A binder for this site on a Streptomyces group II intron maturase-specific domain-containing protein faced a mixed chemical problem: it had to cover exposed tryptophans on helices and loops while accommodating the charged, mostly basic side chains around them. All structures and outcomes described here were computed, not measured.

Target sequence: MVHLDEGFDFLGFNIRKYSGKTLIKPSKEAVKRITETVREMTRSLCQAPTTEVIRHLNPAIKGWSTYYRGAVSSEIFASLDHYMWKRMWRWAVRRHPRKSKQWILDKYWGKYLYPARKDSWVFGDKETGKYLCKFAWTRITRHIPVKGTVVQG

Starting sequence of the 65-residue minibinder: DELEEDRRAFMRFGEEYFDELIERFDESRDDGLSEEERARIRAKLMKSFRRFIRDELRGGDDDDD

Predicted complex (target, then binder):
């Protein structure tokens, strides 16, 4: 039997005991799997319309974030949103090798939910209004603390 | 020069983008983020972003396998 202080993986979660409390977070393999899925999708869709890329990625983002929202830290979601930005940036640059960096930012990032949501830099398709979801938009439910997180009394 | 202007533009973008991202995470939690958590997350993201942009401006990162 594995002692909870040592941690173990089960069903896509890492489970460990810390300071007398059980901590649950996405496993390292779960994080690797979503980043690999995104990498594979963006590479296979390198010549696809922006709307097709969005259509394929949004279910992956929503599915992962919904599954893990009870066990995820803000740092994990922030890191994944940063990873998404890097993948979409490379996808966009490869399609426009002779355009300036500012042109590419202005073409693919903008305000799709303004003024209801004040996000100025959302990846999307300006002609159709379709946009890529962010992990940050999924509400993090009350969760078992991860390292560095304080449980309120 | 053109490279320096690009770098400055990306750094302004990065500051806006990560500040917005951190606000969304602050809103996504019942008790929000402490100032210490905000600073730590922002510093980590900006460090990663600066490294990424430095590589992109030198000729781009080639992600082919």
């Amino acid at each position: 039997m594995v002692h909870l202080d040592e941690g173990f993986d089960f069903l896509g979660f890492n489970i460990r005991k810390y300071s007398g409390k059980t901590l649950i977070k996405p496993s390292k393999e779960a994080v690797k799997r979503i980043t690999e899925t995104v990498r594979e999708m963006t590479r296979s869709l390198c010549q696809a319309p922006t709307t097709e890329v969005i259509r394929h990625l949004n279910p992956a983002i929503k599915g992962w974030s919904t599954y893990y929202r009870g066990a995820v830290s803000s740092e994990i979601f922030a890191s994944l949103d940063h990873y998404m930005w890097k993948r979409m940036w490379r996808w966009a640059v490869r399609r426009h090798p002779r355009k300036s960096k500012q042109w590419i930012l202005d073409k693919y990032w903008g305000k799709y939910l303004y003024p209801a949501r004040k996000d100025s830099w959302v990846f999307g398709d300006k002609e159709t209004g379709k946009y890529l979801c962010k992990f940050a938009w999924t509400r993090i439910t009350r969760h078992i603390p991860v390292k560095g997180t304080v449980v309120q009394g | 020069d053109e490279l320096e202007e690009d770098r400055r533009a990306f750094m302004r973008f990065g500051e806006e983008y990560f500040d917005e991202l951190i606000e969304r995470f602050d809103e996504s939690r019942d008790d929000g983020l402490s100032e210490e958590e905000r600073a730590r997350i922002r510093a980590k993201l900006m460090k990663s972003f600066r490294r990424f942009i430095r590589d992109e401006l030198r000729g781009g990162d080639d992600d082919d396998d």

The binder met the target with two helices, their connecting loop and an acidic tail. Each trial made one replacement in the parent, the best design up to that point.

## Trial 1: Asp65 to Glu

Asp65, at the binder's C-terminus, formed a salt bridge with target Arg39. All told, the Glu variant was predicted to bind about as well as the parent. Glu65 only grazed target Arg39, Tyr83 and Arg87, suggesting that the terminal bridge mattered little.

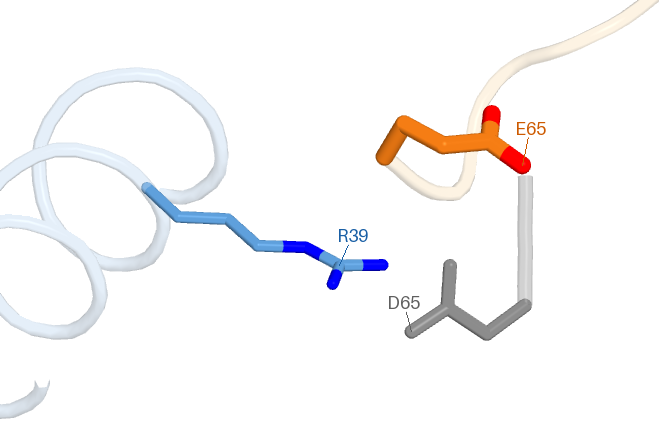
Binder Asp65 (gray) to Glu (orange) with target Arg39 (blue), the old binder overlaid on the new pose. Only one of the repeated predictions is pictured each time, with dashes for its possible hydrogen bonds; the text counts only contacts that most of the models share.

## Trial 2: Ser28 to Gly

Ser28, ending the binder's first helix, shared a backbone hydrogen bond with target Ile140. Gly here was predicted to strengthen binding greatly, and the variant became the parent. Gly28 merely brushed target Ser74, while distant binder Asp6 gained contacts with target Ser100, Lys101 and Gln102, and some aromatic packing was lost. Glycine's flexibility may have let the binder resettle, but the local contacts did not explain the gain.

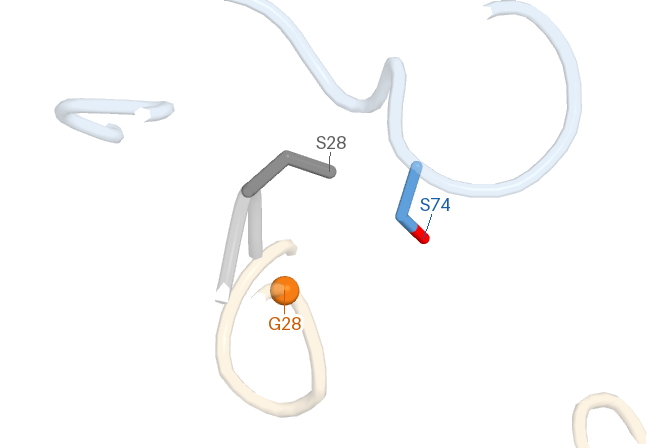
Ser28 to Gly with target Ser74, the old binder overlaid on the new pose.

## Trial 3: Glu20 to Met

Binder Glu20, in the first helix, hydrogen-bonded to target Ser120 and paired with Lys134, but lay against the like-charged Asp119. With Met, predicted binding was flat. Met20 packed against target Asp119 and Trp121, so relief of repulsion may have offset the lost polar bonds.

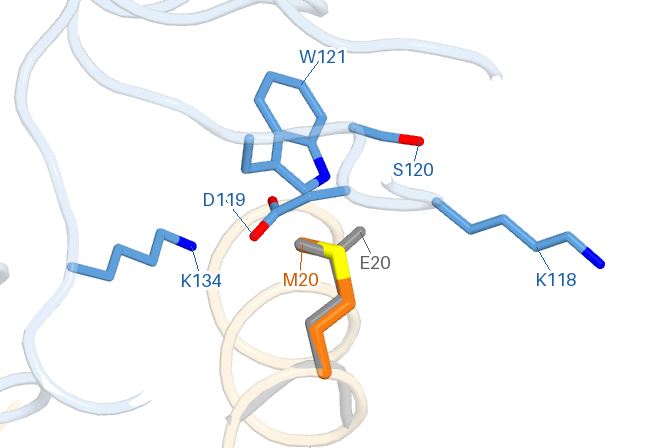
Glu20 to Met with target Asp119, Ser120, Trp121 and Lys134.

## Trial 4: Leu21 to Lys

Binder Leu21, in the first helix, rested on target Ala78, Asp81 and His82. The prediction for Lys was far worse. Of these contacts Lys21 kept only Asp81, with no salt bridge, probably sacrificing hydrophobic packing while partly burying a charge.

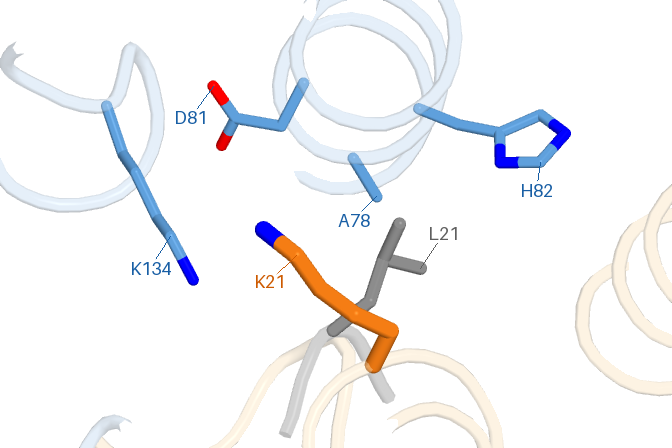
Leu21 to Lys with target Ala78, Asp81, His82 and Lys134.

## Trial 5: Phe25 to Leu

One turn along, binder Phe25 touched target Ser74, Glu75 and Ala78. The model suggested that Leu left affinity higher than before, and it was carried forward. Leu25 exchanged target Glu75 for Ala136, while binder Tyr17, Phe18 and Leu21 gained packing against target Trp121, His82 and Ala136, respectively. The smaller side chain may have seated this stretch of helix better, although binder Asp6 lost contacts.

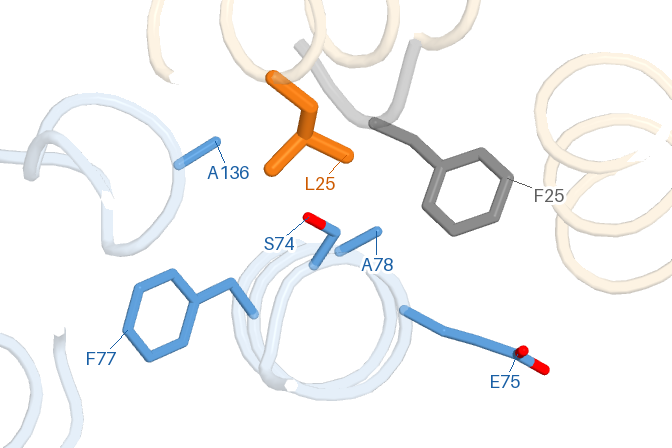
Phe25 to Leu with target Ser74, Glu75, Ala78 and Ala136.

## Trial 6: Phe49 to Ile

Phe49, in the binder's second helix, lay against target His82 and Trp85. On changing it to Ile, the predicted outcome was a steep decline in binding. Ile49 touched both residues still, so the likely loss was in the quality of packing: a β-branched side chain offers no flat face to aromatic rings.

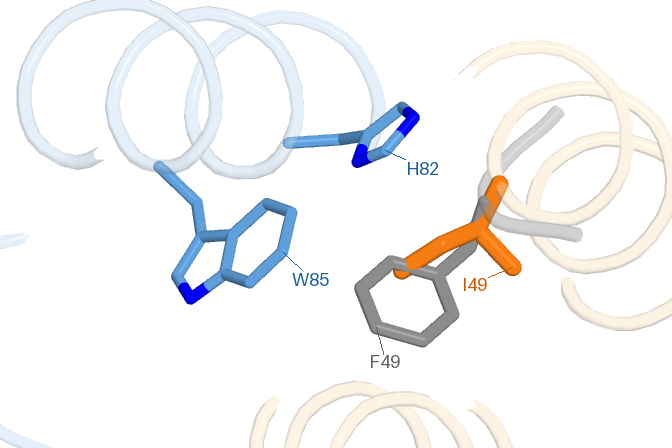
Phe49 to Ile with target His82 and Trp85.

## Trial 7: Gly14 to Leu

Gly14, in the binder's first helix, had no stable target contact. Overall, the Leu variant was predicted to bind far more weakly. Leu14 reached target Trp85, but binder Tyr17 and Leu21 lost their hold on target Trp121 and Ala136, respectively. The added bulk probably disturbed neighboring packing.

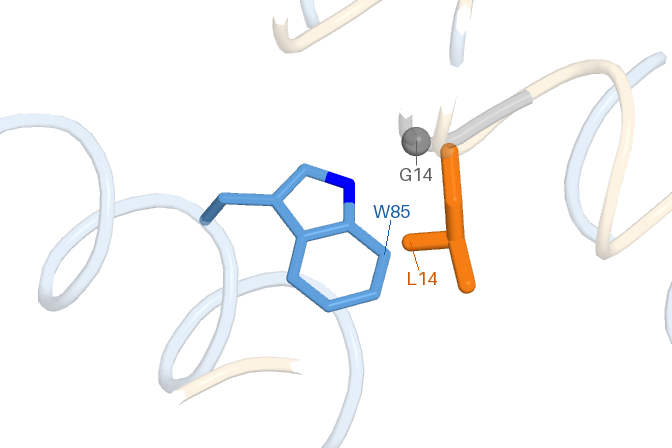
Gly14 to Leu with target Trp85.

## Trial 8: Gly28 to Asn

In this parent, binder Gly28 made the backbone hydrogen bond to target Ile140. Asn was predicted to leave binding about as it was. It kept that bond, added another to the backbone of target Ala136 and touched Arg139; losing the contact between binder Arg29 and target Ile140 may have canceled any benefit.

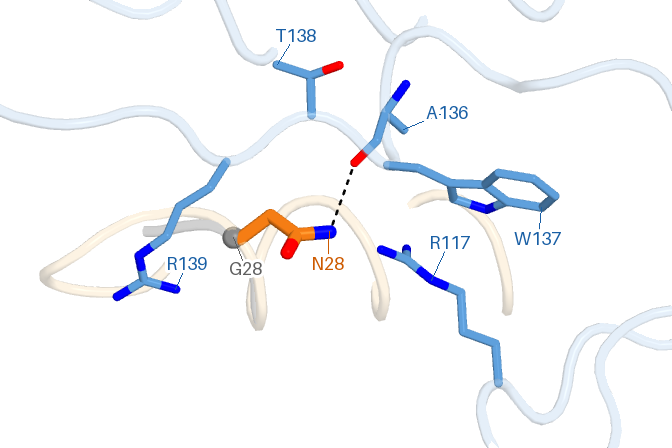
Gly28 to Asn with target Arg117, Ala136 and Arg139.

## Trial 9: Ala9 to Met

Ala9, early in the binder's first helix, made no lasting contact with the target. With Met, computed binding went up, and this variant became the parent. Met9 lay against target Lys101 and Gln102, its flexible side chain presumably reaching aliphatic surface that a methyl group could not.

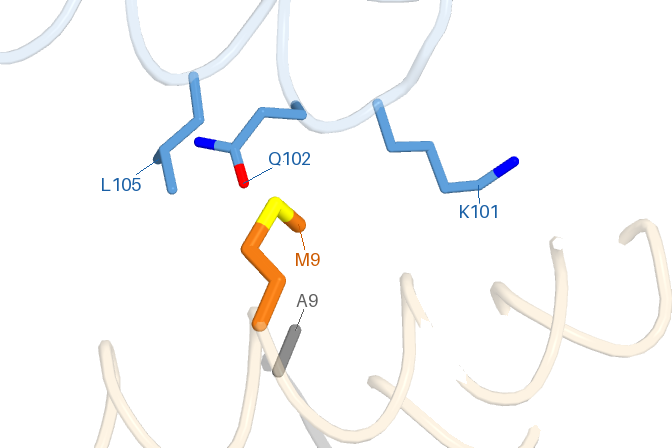
Ala9 to Met with target Lys101, Gln102 and Leu105.

## Trial 10: Gly28 to Asn

Binder Gly28, still bonded to the backbone of target Ile140, was replaced in the Met9 parent. The prediction was no appreciable difference. Asn28 repeated its earlier contacts and added target Thr138, but binder Arg29 again left target Ile140, suggesting the same trade.

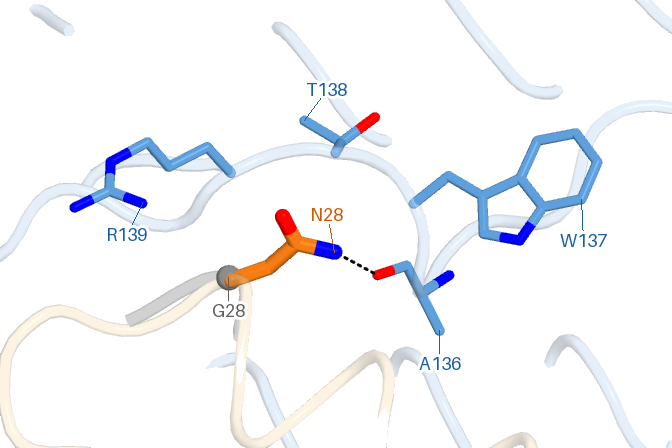
Gly28 to Asn with target Ala136, Thr138 and Arg139.

## Trial 11: Leu21 to Ile

Binder Leu21 now contacted target Ala78, Asp81 and Ala136. The model suggested that Ile left affinity roughly where it was. Ile21 retained only Ala78, while binder Tyr17, Glu20 and Arg24 gained contacts. Set beside the Lys result, this implied that hydrophobicity mattered more than exact shape.

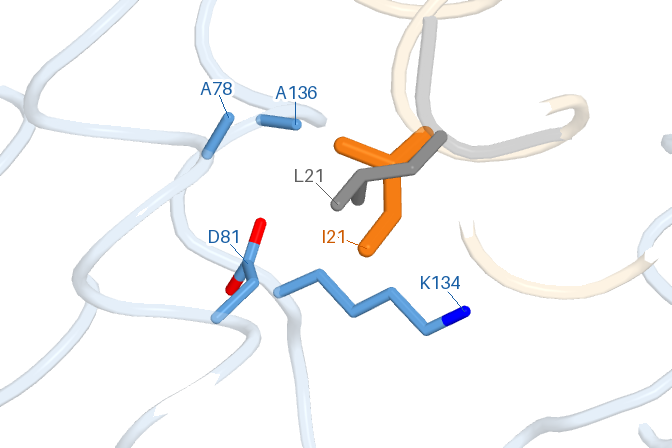
Leu21 to Ile with target Ala78, Asp81 and Ala136.

## Trial 12: Asp30 to Pro

Asp30, in the binder's connecting loop, paired with target Arg139. Replacing it with Pro brought no real change in predicted binding. Pro30 only skimmed target Ile140 and Arg142, so the lost salt bridge had probably contributed little.

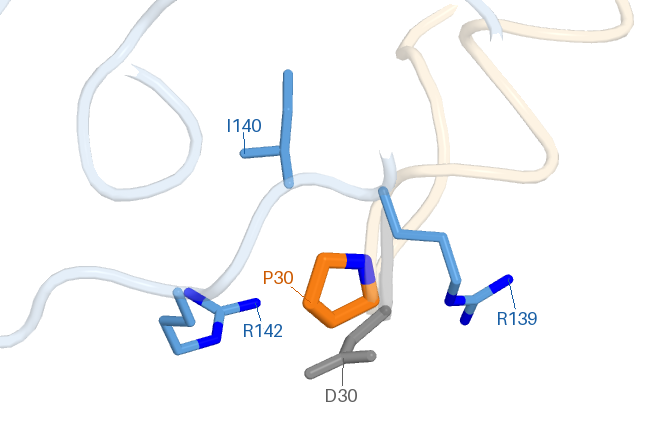
Asp30 to Pro with target Arg139, Ile140 and Arg142.

## Trial 13: Gly14 to Leu

Binder Gly14, still without a stable target partner, was replaced in the Met9 parent. All told, the variant was predicted to bind much more weakly. Leu14 found no lasting contact this time, yet binder Tyr17 and Leu21 lost the same packing as before, pointing to an indirect steric effect.

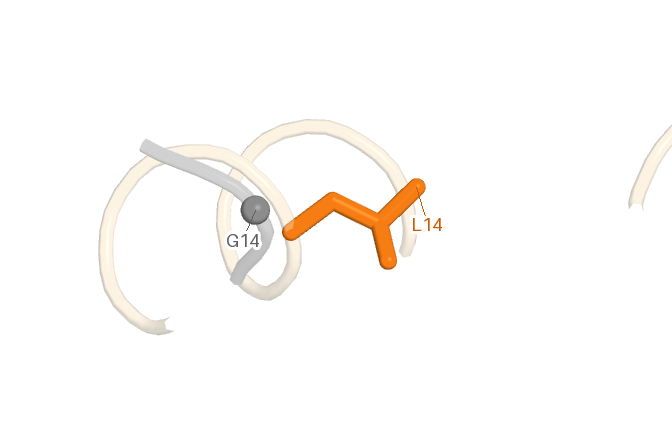
Gly14 to Leu, with no target residue near enough to draw.

## Trial 14: Glu56 to Phe

Glu56, in the binder's second helix, hydrogen-bonded to target Trp89 and formed a salt bridge with Arg90. Phe was predicted to leave binding essentially unchanged. Its ring met target Trp89, Val93 and Lys101, apparently exchanging polar bonds for packing of similar worth.

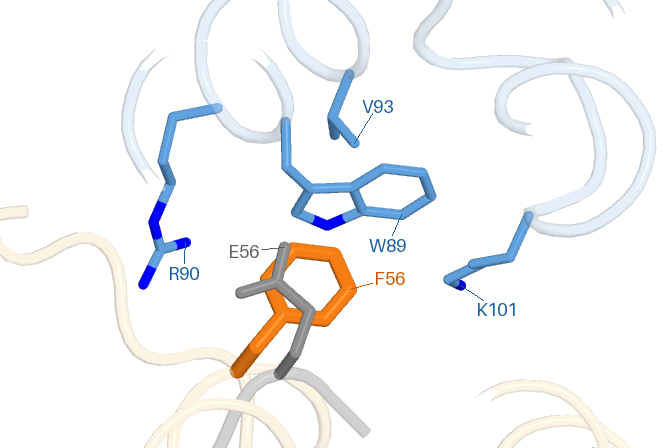
Glu56 to Phe with target Trp89, Arg90, Val93 and Lys101.

## Trial 15: Asp62 to Asn

Asp62, in the binder's tail, had no persistent target contact. With Asn, computed binding stayed level. Asn62 lightly brushed target Arg90, and this one charge seemed dispensable.

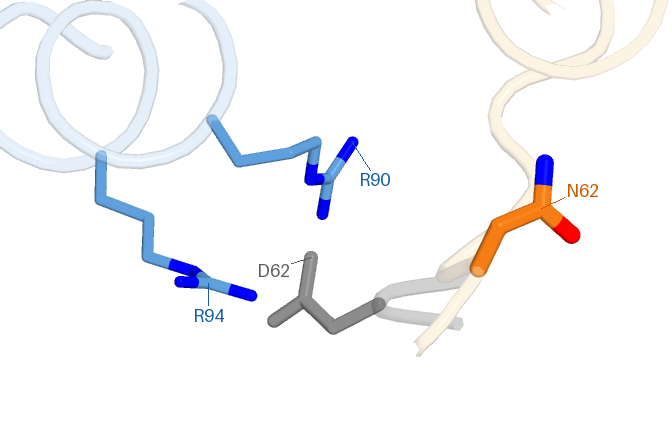
Asp62 to Asn with target Arg90 and Arg94.

## Trial 16: Ser48 to Asp

Ser48, in the binder's second helix, hydrogen-bonded to target His82. For Asp, the prediction was little difference. Asp48 kept that bond and gained a salt bridge with target Lys86, which perhaps only repaid the cost of desolvating a carboxylate.

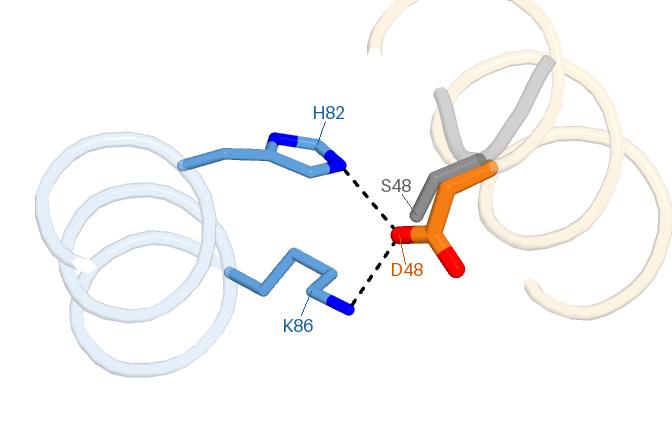
Ser48 to Asp with target His82 and Lys86.

## Trial 17: Glu56 to Asp

Binder Glu56, engaged with target Trp89 and Arg90, was shortened by one methylene. The model placed affinity about where it had been. Asp56 kept both polar bonds and also paired with target Lys101, possibly compensating for its reduced packing.

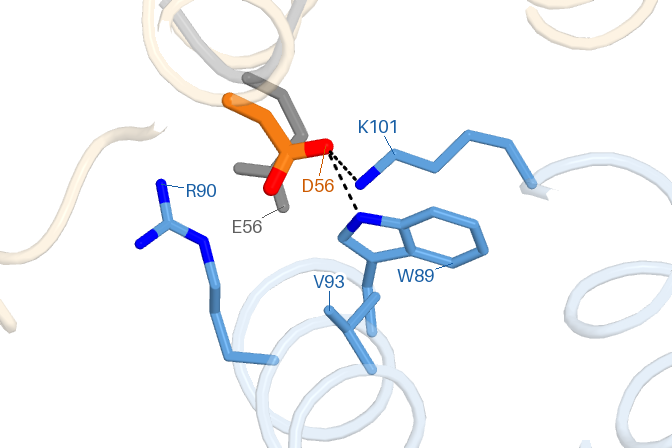
Glu56 to Asp with target Trp89, Arg90 and Lys101.

## Trial 18: Asp6 to Gln

Asp6, near the start of the binder's first helix, leaned on target Lys101. The replacement produced no clear change in predicted binding. Gln6 scarcely reached that lysine, suggesting that the contact was peripheral.

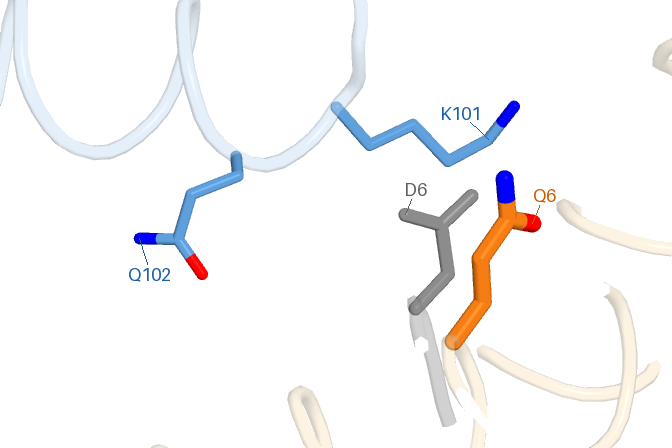
Asp6 to Gln with target Lys101 and Gln102.

## The resulting design and the target's preferences

The best design carried Ser28 to Gly, Phe25 to Leu and Ala9 to Met. It was predicted to bind far better than the starting design, with a confidently modeled interface.

Final sequence: DELEEDRRMFMRFGEEYFDELIERLDEGRDDGLSEEERARIRAKLMKSFRRFIRDELRGGDDDDD

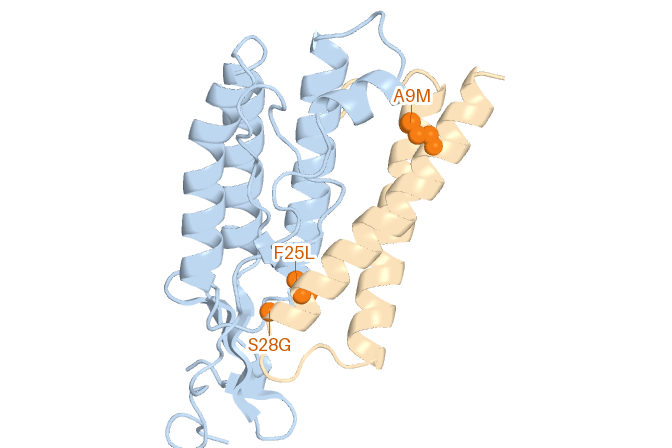
The final complex, with the target pale blue, the binder pale orange and the changed side chains as orange spheres.

The predictions favored an aromatic core, with binder Phe10, Phe13, Tyr17, Phe18, Phe49 and Phe52 covering target His82, Trp85, Trp89 and Trp121, although only Phe49 among these was tested. Around that core, they favored a binder with Leu or Ile at position 21, Leu over Phe at 25, and Met at 9 to reach target Lys101 and Gln102. Position 28, beside target Ile140, did best with Gly or Asn.

Binder positions 6, 20, 30, 48, 56, 62 and 65 tolerated the replacements tried, and adding or removing a salt bridge there made little predicted difference. What the predictions argued against was Lys at 21, loss of the aromatic ring at 49, and bulk at 14, where glycine appeared to matter without any steady contact of its own.